Interviewer: The target is an archaeal acyl-CoA thioesterase, or possibly one domain of it.

Target sequence: MARGFGMAIRVRLSETDALGVVYYGQYFSYFDLARLEMLRKAGITLEFLRRRKLGFVAAKAACRYLSSLKFDDKFTVRVEVARLGNASVEYRHTITKGRKRIAEGEVTDVMVKDVGGAAKIPEDIRKRLLRFG

Starting minibinder: MSKEFILIDAKGNKATVRISPKPGDPDTAVVEMRLENGSTLSIEMSREMFEKHEGEIFELLFDFLERAS

Predicted structure:
């Protein structure tokens, strides 16, 4: 089985410019969508984190644009946990259309307490994340 | 050739931006942005793609600067 989590998406018109080409900023939203859905499947919802007075904040975002998506394209966005630090999670993303590589991304989140700085990732959350790494 | 400059949005948020060719691959452009709070954004695309869509890339940089500040 492939590691991580993947989902199929169809490009909507609102995600494209006048020529039907997906805006480059939109790719980060596709990454977010896959990551949040993976976290939901792991039981790490916003409500779950809020009840524990925890959250994630992004410290790094990166994208390599290899090709373009257009209106009505069907593609797959995948996410996996590439590395777990004491307070950080590094996610690796890929976007593919069939066999064609479209984009590759990296997002690093840092766990924080309410208004405080970095917080250690609790063991139960760490175990949940490892299911996708 | 690399270029480095400061972006300042309407609210006064600042970031340092560097645009340079990828080491070992001059046909690939790398755009790196670092905010005052330490957050970073990195973009890599072919030089041709960057030149063709430069305005949209700058819009993305301003969006990130505003949201991540």
């Amino acid at each position: 089985m492939a590691r991580g989590f993947g989902m199929a998406i169809r490009v909507r018109l609102s995600e494209t410019d006048a020529l039907g080409v997906v805006y480059y900023g939109q790719y980060f939203s596709y990454f977010d969508l896959a990551r949040l859905e993976m976290l939901r499947k792991a039981g790490i919802t916003l409500e779950f984190l809020r009840r524990r007075k925890l959250g994630f904040v992004a410290a790094k975002a990166a994208c390599r644009y290899l090709s373009s998506l257009k209106f009505d394209d069907k593609f797959t966005v995948r996410v996996e946990v590439a590395r777990l630090g004491n307070a950080s999670v590094e996610y690796r993303h890929t976007i593919t259309k069939g066999r064609k590589r479209i984009a590759e991304g990296e997002v690093t989140d840092v766990m924080v307490k309410d208004v405080g700085g970095a917080a250690k990732i609790p063991e139960d959350i760490r175990k949940r994340l490892l299911r996708f790494g | 050739m690399s270029k480095e400059f400061i972006l300042i949005d309407a609210k006064g948020n600042k970031a340092t931006v560097r645009i340079s060719p990828k080491p070992g691959d001059p046909d690939t452009a790398v755009v790196e942005m670092r905010l005052e709070n330490g957050s970073t954004l990195s973009i890599e695309m072919s030089r041709e793609m960057f030149e063709k869509h430069e305005g949209e890339i700058f819009e993305l940089l301003f969006d990130f600067l505003e949201r991540a500040s």

Designer: Every structure and binding outcome here is a computed prediction, not a measurement.

Interviewer: What happens on changing the binder's isoleucine 57 to histidine?

Designer: Predicted affinity is far lower than for the starting design, our template. Ile57, in the binder's helix, rests against the target's Tyr24. With histidine no reliable complex emerges, perhaps because a polar ring fits that hydrophobic spot poorly.

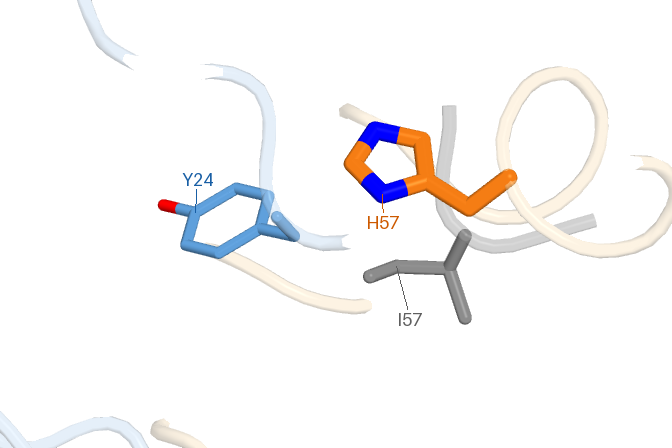
Isoleucine 57 to histidine, overlaid on the template's pose near Tyr24, with the old side chain gray, the new one orange and target residues blue. The close-ups each come from a single predicted structure, whose polar contacts are dashed; the text follows the consensus of the predictions, so the two can differ.

Interviewer: How about methionine 49 to tyrosine with glutamate 56 to valine?

Designer: A large predicted loss. Both original helix residues touch the target's Tyr24, and Glu56 also meets its Tyr23 and hydrogen-bonds to the Tyr24 backbone. Valine's side chain cannot form that bond, but the pose is too uncertain to blame either substitution.

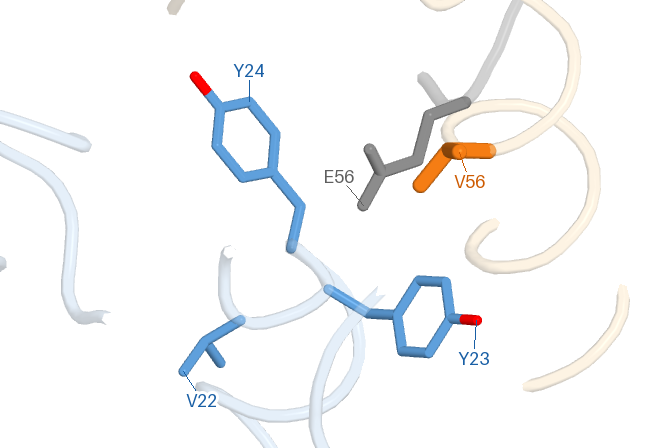
Glutamate 56 to valine, with the target's Val22, Tyr23 and Tyr24.

Interviewer: And leucine 41 to methionine with isoleucine 57 to valine?

Designer: Computed binding goes down. On the binder's fourth strand, Leu41 touches the target's Phe28 and Ala61, while methionine keeps only Phe28. The shorter Val57 loses the target's Tyr24, and the binder's Glu56 and Leu60 stop packing against that ring too.

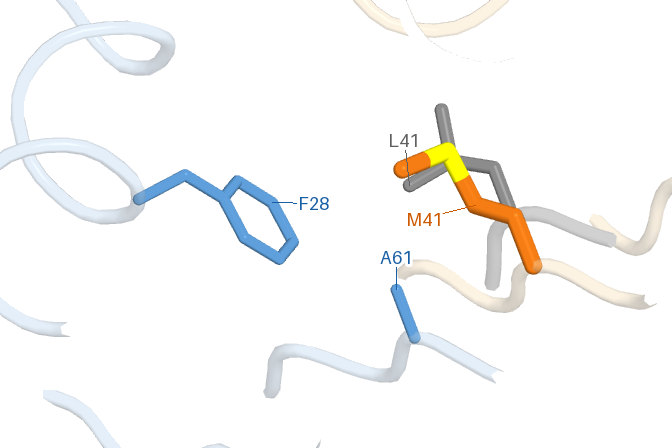
Leucine 41 to methionine, with the target's Phe28 and Ala61.

Interviewer: What about isoleucine 43 to phenylalanine with glycine 55 to aspartate?

Designer: That candidate scores far below the template, with no dependable pose. Ile43, on the same strand, lies against the target's Tyr65, while Gly55 in the helix makes no lasting contact. Either the bulky ring or the added charge could be responsible.

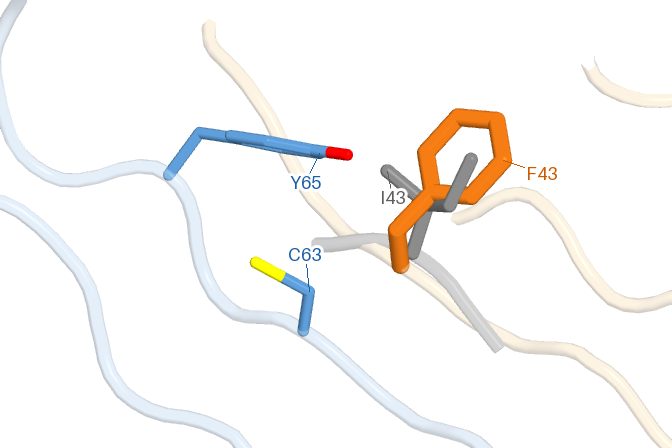
Isoleucine 43 to phenylalanine, with the target's Cys63 and Tyr65.

Interviewer: Suppose we change leucine 41 to glutamate and isoleucine 57 to phenylalanine?

Designer: The pair is computed to be strongly unfavorable, and the binder's placement becomes uncertain. Glutamate would bring charge against the target's nonpolar Phe28 and Ala61, and phenylalanine might crowd its Tyr24.

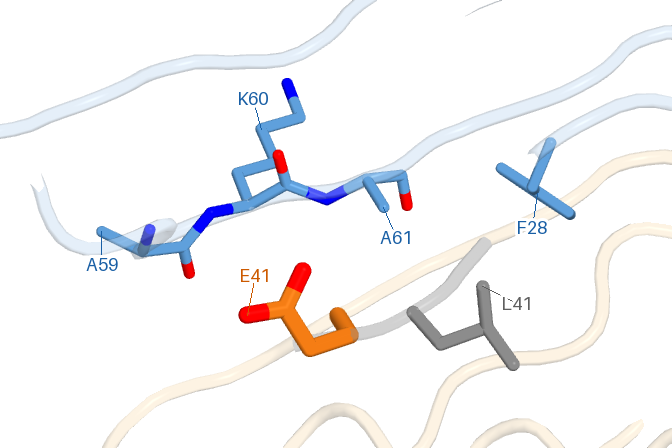
Leucine 41 to glutamate, overlaid on the template's pose, with the target's Phe28, Ala59, Lys60 and Ala61.

Interviewer: And methionine 49 to isoleucine with isoleucine 57 to valine?

Designer: Predicted affinity is lower. Ile49 still touches the target's Tyr24, but the binder's Val57 and Leu60 do not. Both candidates with Val57 lose these contacts, which suggests valine covers the ring less well.

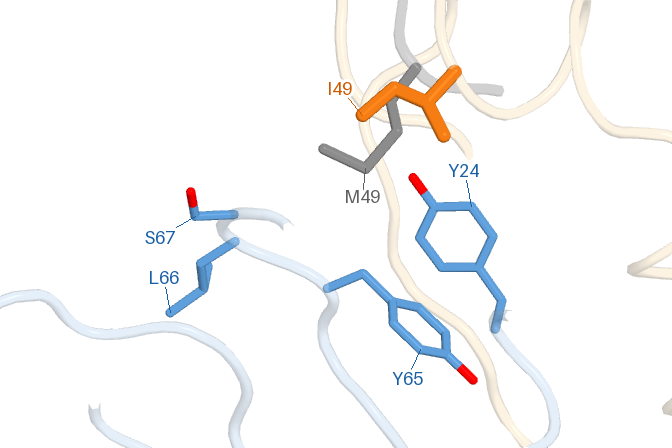
Methionine 49 to isoleucine, with the target's Tyr24, Tyr65, Leu66 and Ser67.

Interviewer: What comes of histidine 53 to valine with glutamate 56 to glutamine?

Designer: A predicted loss. Val53 keeps histidine's contact with the target's Tyr24. Gln56 retains the backbone hydrogen bond and removes a negative charge near the target's Asp17, but both it and the binder's Ile57 stop packing against Tyr24. That may outweigh any relief from repulsion.

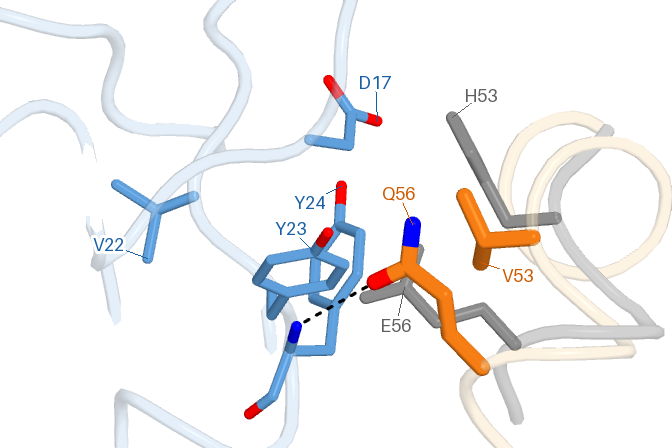
Glutamate 56 to glutamine and histidine 53 to valine, with the target's Asp17, Val22, Tyr23 and Tyr24.

Interviewer: What does serine 42 to lysine do alone?

Designer: It scores about level with the template, which stays. Position 42 pairs with the target's Ala61 and Cys63 through backbone hydrogen bonds, and lysine preserves them. Serine's contact with the target's Ala62 goes, as do the binder's Glu44 salt bridge to target Arg64 and Glu56 packing on target Tyr24, at little apparent cost.

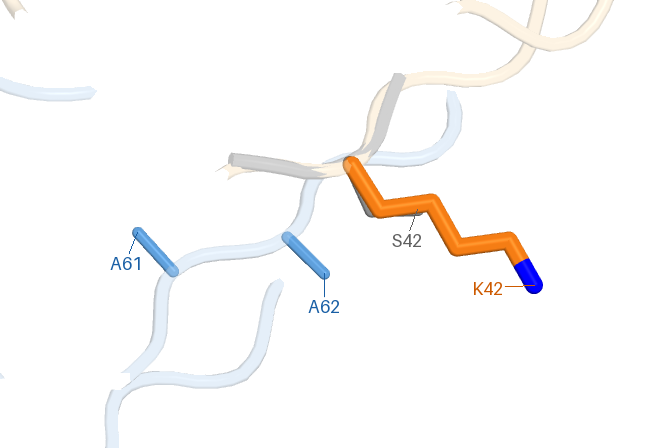
Serine 42 to lysine, with the target's Ala61 and Ala62.

Interviewer: How do glutamate 44 to aspartate and histidine 53 to isoleucine fare?

Designer: Computed binding goes down sharply, leaving no trustworthy pose. The backbone of Glu44 pairs with the target's Cys63 and Tyr65, while its side chain lies along Arg64. Aspartate is shorter and less suited to strands, though replacing His53 beside the target's Tyr24 could matter as much.

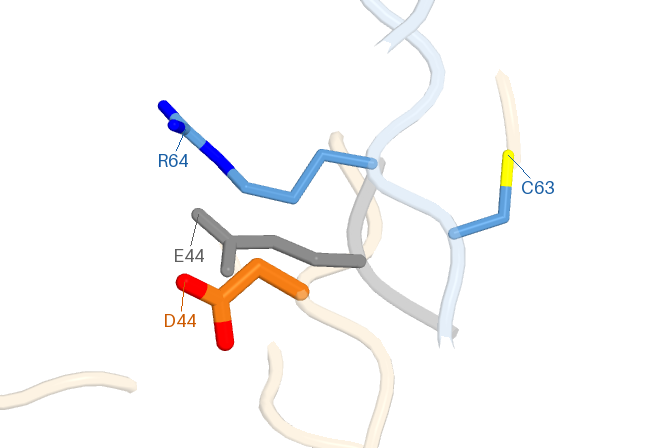
Glutamate 44 to aspartate, overlaid on the template's pose, with the target's Cys63 and Arg64.

Interviewer: And glutamate 56 to tryptophan?

Designer: It is computed to be unfavorable. Tryptophan touches the target's Asp17, Val21 and Tyr24, and the binder's Met49 gains a contact with target Ser67. However, the Tyr23 contact and the hydrogen bond to the Tyr24 backbone disappear, and the new packing apparently cannot replace them.

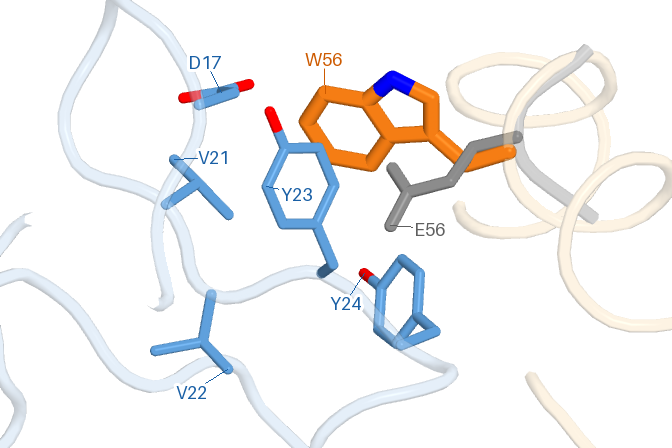
Glutamate 56 to tryptophan, with the target's Asp17, Val21, Val22, Tyr23 and Tyr24.

Interviewer: What about glutamate 44 to arginine with glutamate 56 to isoleucine?

Designer: Predicted affinity is much lower, and the complex is uncertain. Arg44 would face the target's Arg64 with a like charge, while Ile56 would give up the hydrogen bond to its Tyr24. Either could contribute.

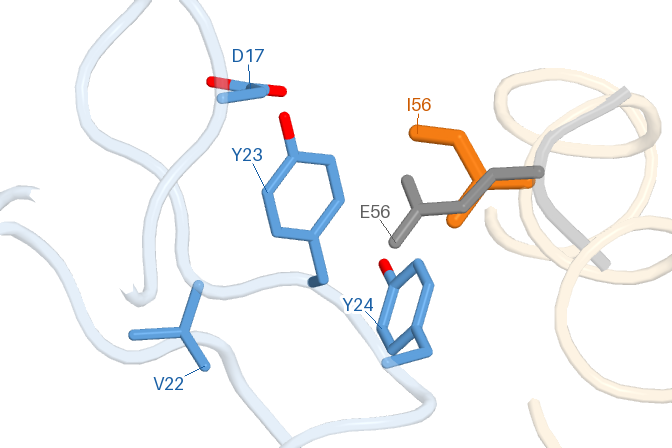
Glutamate 56 to isoleucine, with the target's Asp17, Val22, Tyr23 and Tyr24.

Interviewer: And glutamate 44 to tryptophan with phenylalanine 64 to serine?

Designer: This candidate scores below the template. Trp44 keeps the strand pairing and lies against the target's Arg64, without a salt bridge. The binder's Phe64, in the helix, only grazed the target's Ala61, and serine makes no stable contact. The binder's Leu60 also loses the target's Tyr24, so Phe64 may support that packing.

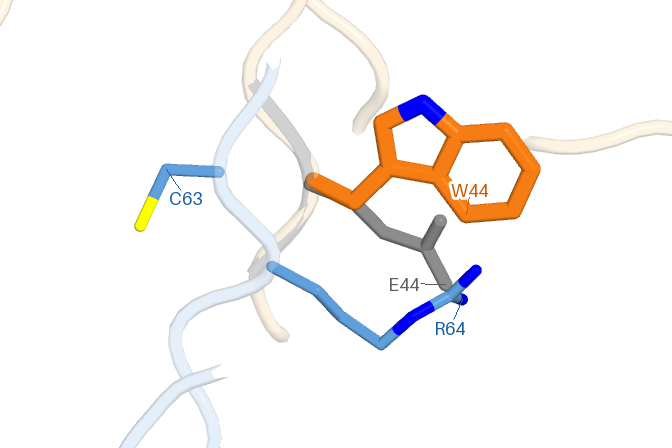
Glutamate 44 to tryptophan, with the target's Cys63 and Arg64.

Interviewer: What follows from serine 42 to arginine with leucine 60 to threonine?

Designer: A large predicted loss, with no well-defined pose. The binder's Leu60 covers the target's Tyr24 and Gly25, which the smaller, more polar threonine may fail to do. Since lysine was tolerated at 42, I suspect threonine, though neither substitution is isolated.

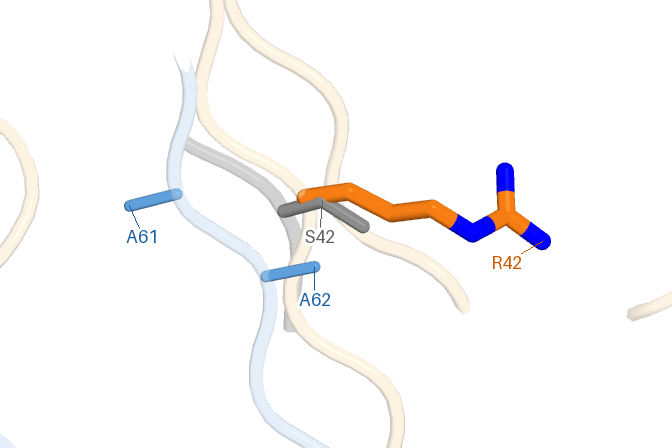
Serine 42 to arginine, with the target's Ala61 and Ala62.

Interviewer: How about glutamate 56 to lysine with phenylalanine 64 to methionine?

Designer: Computed binding goes down. Lys56 forms a salt bridge with the target's Asp17, and the binder's Ser39 gains a hydrogen bond to the backbone of target Ala58. But the hydrogen bond to target Tyr24 goes, Met64 makes no lasting contact, and the binder's Leu60 leaves both Tyr24 and Gly25. Matching the charges seems insufficient compensation.

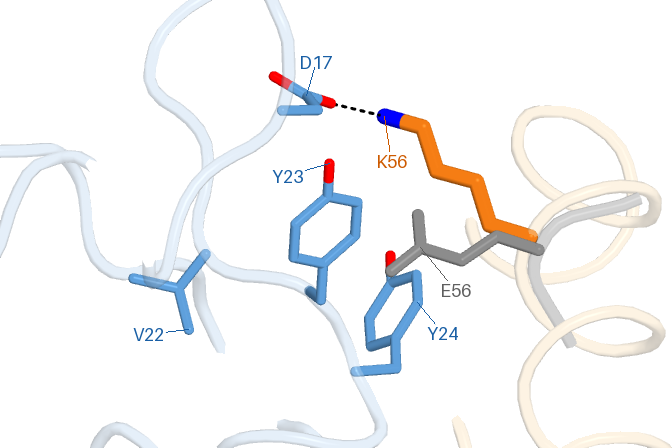
Glutamate 56 to lysine, with the target's Asp17, Val22, Tyr23 and Tyr24.

Interviewer: And isoleucine 6 to glutamine with methionine 49 to asparagine?

Designer: Predicted affinity is higher, and this becomes the template. Position 6, on the binder's first strand, has no stable target contact before or after, and Asn49 only brushes the target's Tyr24. The target's Arg64 loses both a like-charged neighbor, the binder's Lys22, and its salt bridge with Glu44. These contacts don't clearly explain the gain.

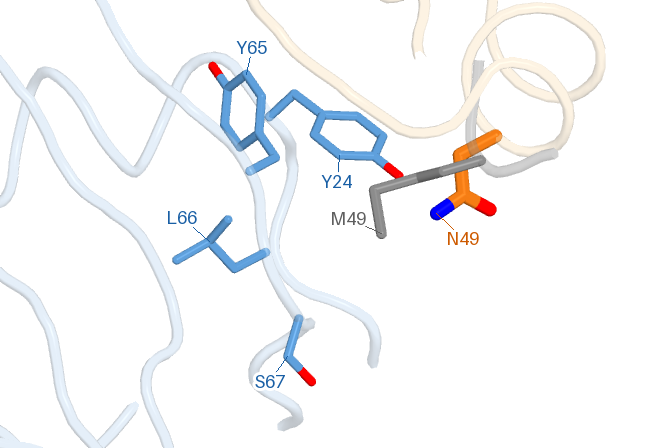
Methionine 49 to asparagine, with the target's Tyr24, Tyr65, Leu66 and Ser67.

Interviewer: What does serine 42 to lysine do on this template?

Designer: Here it scores below the template. The backbone bonds to the target's Ala61 and Cys63 persist, so the contacts offer no explanation. A substitution that is neutral in one design need not be neutral in another.

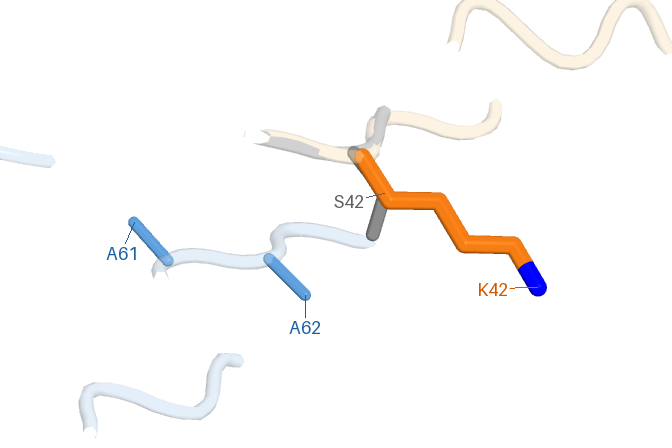
Serine 42 to lysine, with the target's Ala61 and Ala62.

Interviewer: What about methionine 45 to isoleucine with phenylalanine 64 to arginine?

Designer: They are computed to be highly unfavorable, with no reliable placement. Met45, on the fourth strand, spans the target's Tyr24 and Tyr65, and the binder's Phe64 now rests on target Ala61. Branched isoleucine may not reach both rings, and arginine would add charge to a nonpolar contact.

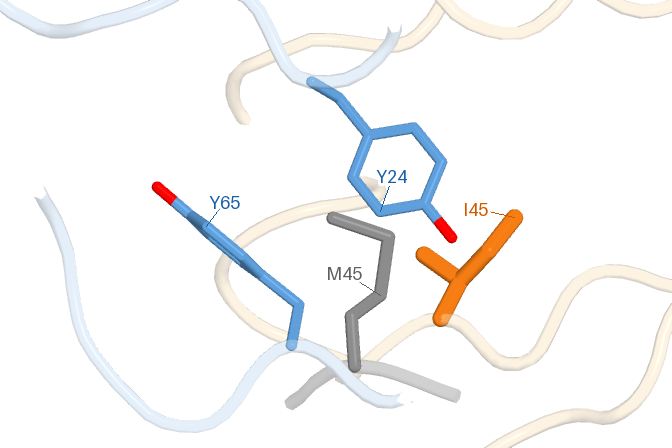
Methionine 45 to isoleucine, with the target's Tyr24 and Tyr65.

Interviewer: And leucine 60 to lysine?

Designer: Computed binding goes down steeply, and the pose becomes uncertain. In this template the binder's Leu60 touches the target's Tyr24, Gly25 and Phe28. Burying a charge in that hydrophobic patch is probably costly.

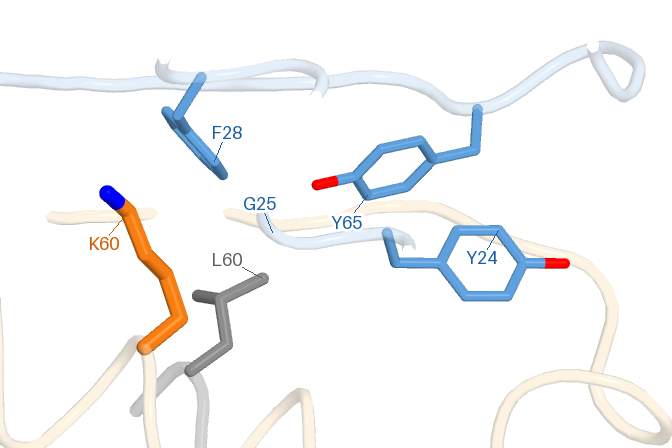
Leucine 60 to lysine, with the target's Tyr24, Gly25, Phe28 and Tyr65.

Interviewer: What about isoleucine 43 to leucine?

Designer: A predicted gain, making this the template. Leucine keeps the contact with the target's Tyr65 and adds its Phe28, although the binder's Ile57 loses target Tyr24. Branching farther from the backbone seems to let leucine bridge the two rings.

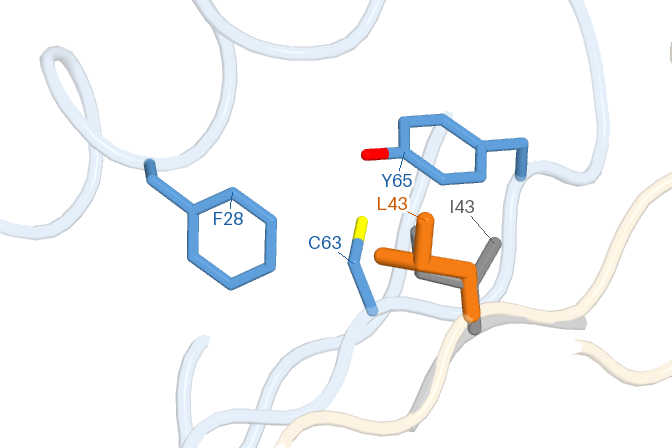
Isoleucine 43 to leucine, with the target's Phe28, Cys63 and Tyr65.

Interviewer: Which design comes out best overall?

Designer: This one, carrying Gln6, Leu43 and Asn49. It scores far above the start, with a confidently modelled interface in which Asn49 hydrogen-bonds to the target's Tyr24.

Final sequence: MSKEFQLIDAKGNKATVRISPKPGDPDTAVVEMRLENGSTLSLEMSRENFEKHEGEIFELLFDFLERAS

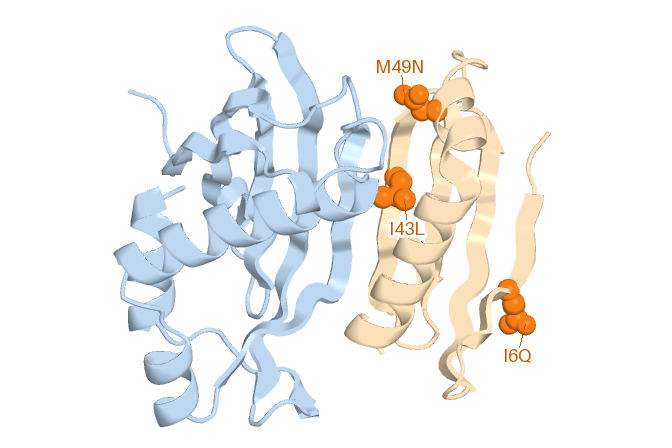
The final complex, with the target pale blue, the binder pale orange and side chains that differ from the start as orange spheres.

Interviewer: So what does this target want from a binder?

Designer: The predictions favor a strand whose backbone, at binder positions 40, 42 and 44, pairs with the target's Ala59, Ala61, Cys63 and Tyr65. Serine suits 42 and glutamate suits 44, though its salt bridge appears dispensable. The binder's Leu41, Leu43, Met45 and Leu60 supply hydrophobic cover for the target's Tyr24, Phe28 and Tyr65.

In the binder's helix, they favor Asn49 and His53 beside the target's Tyr24, and Glu56 bonding to its backbone despite the nearby Asp17. The binder's Ile57 and Phe64 are best kept too, though several of these preferences rest on paired substitutions. Avoid charge at 60, histidine at 57, and trading the hydrogen bond at 56 for bulk.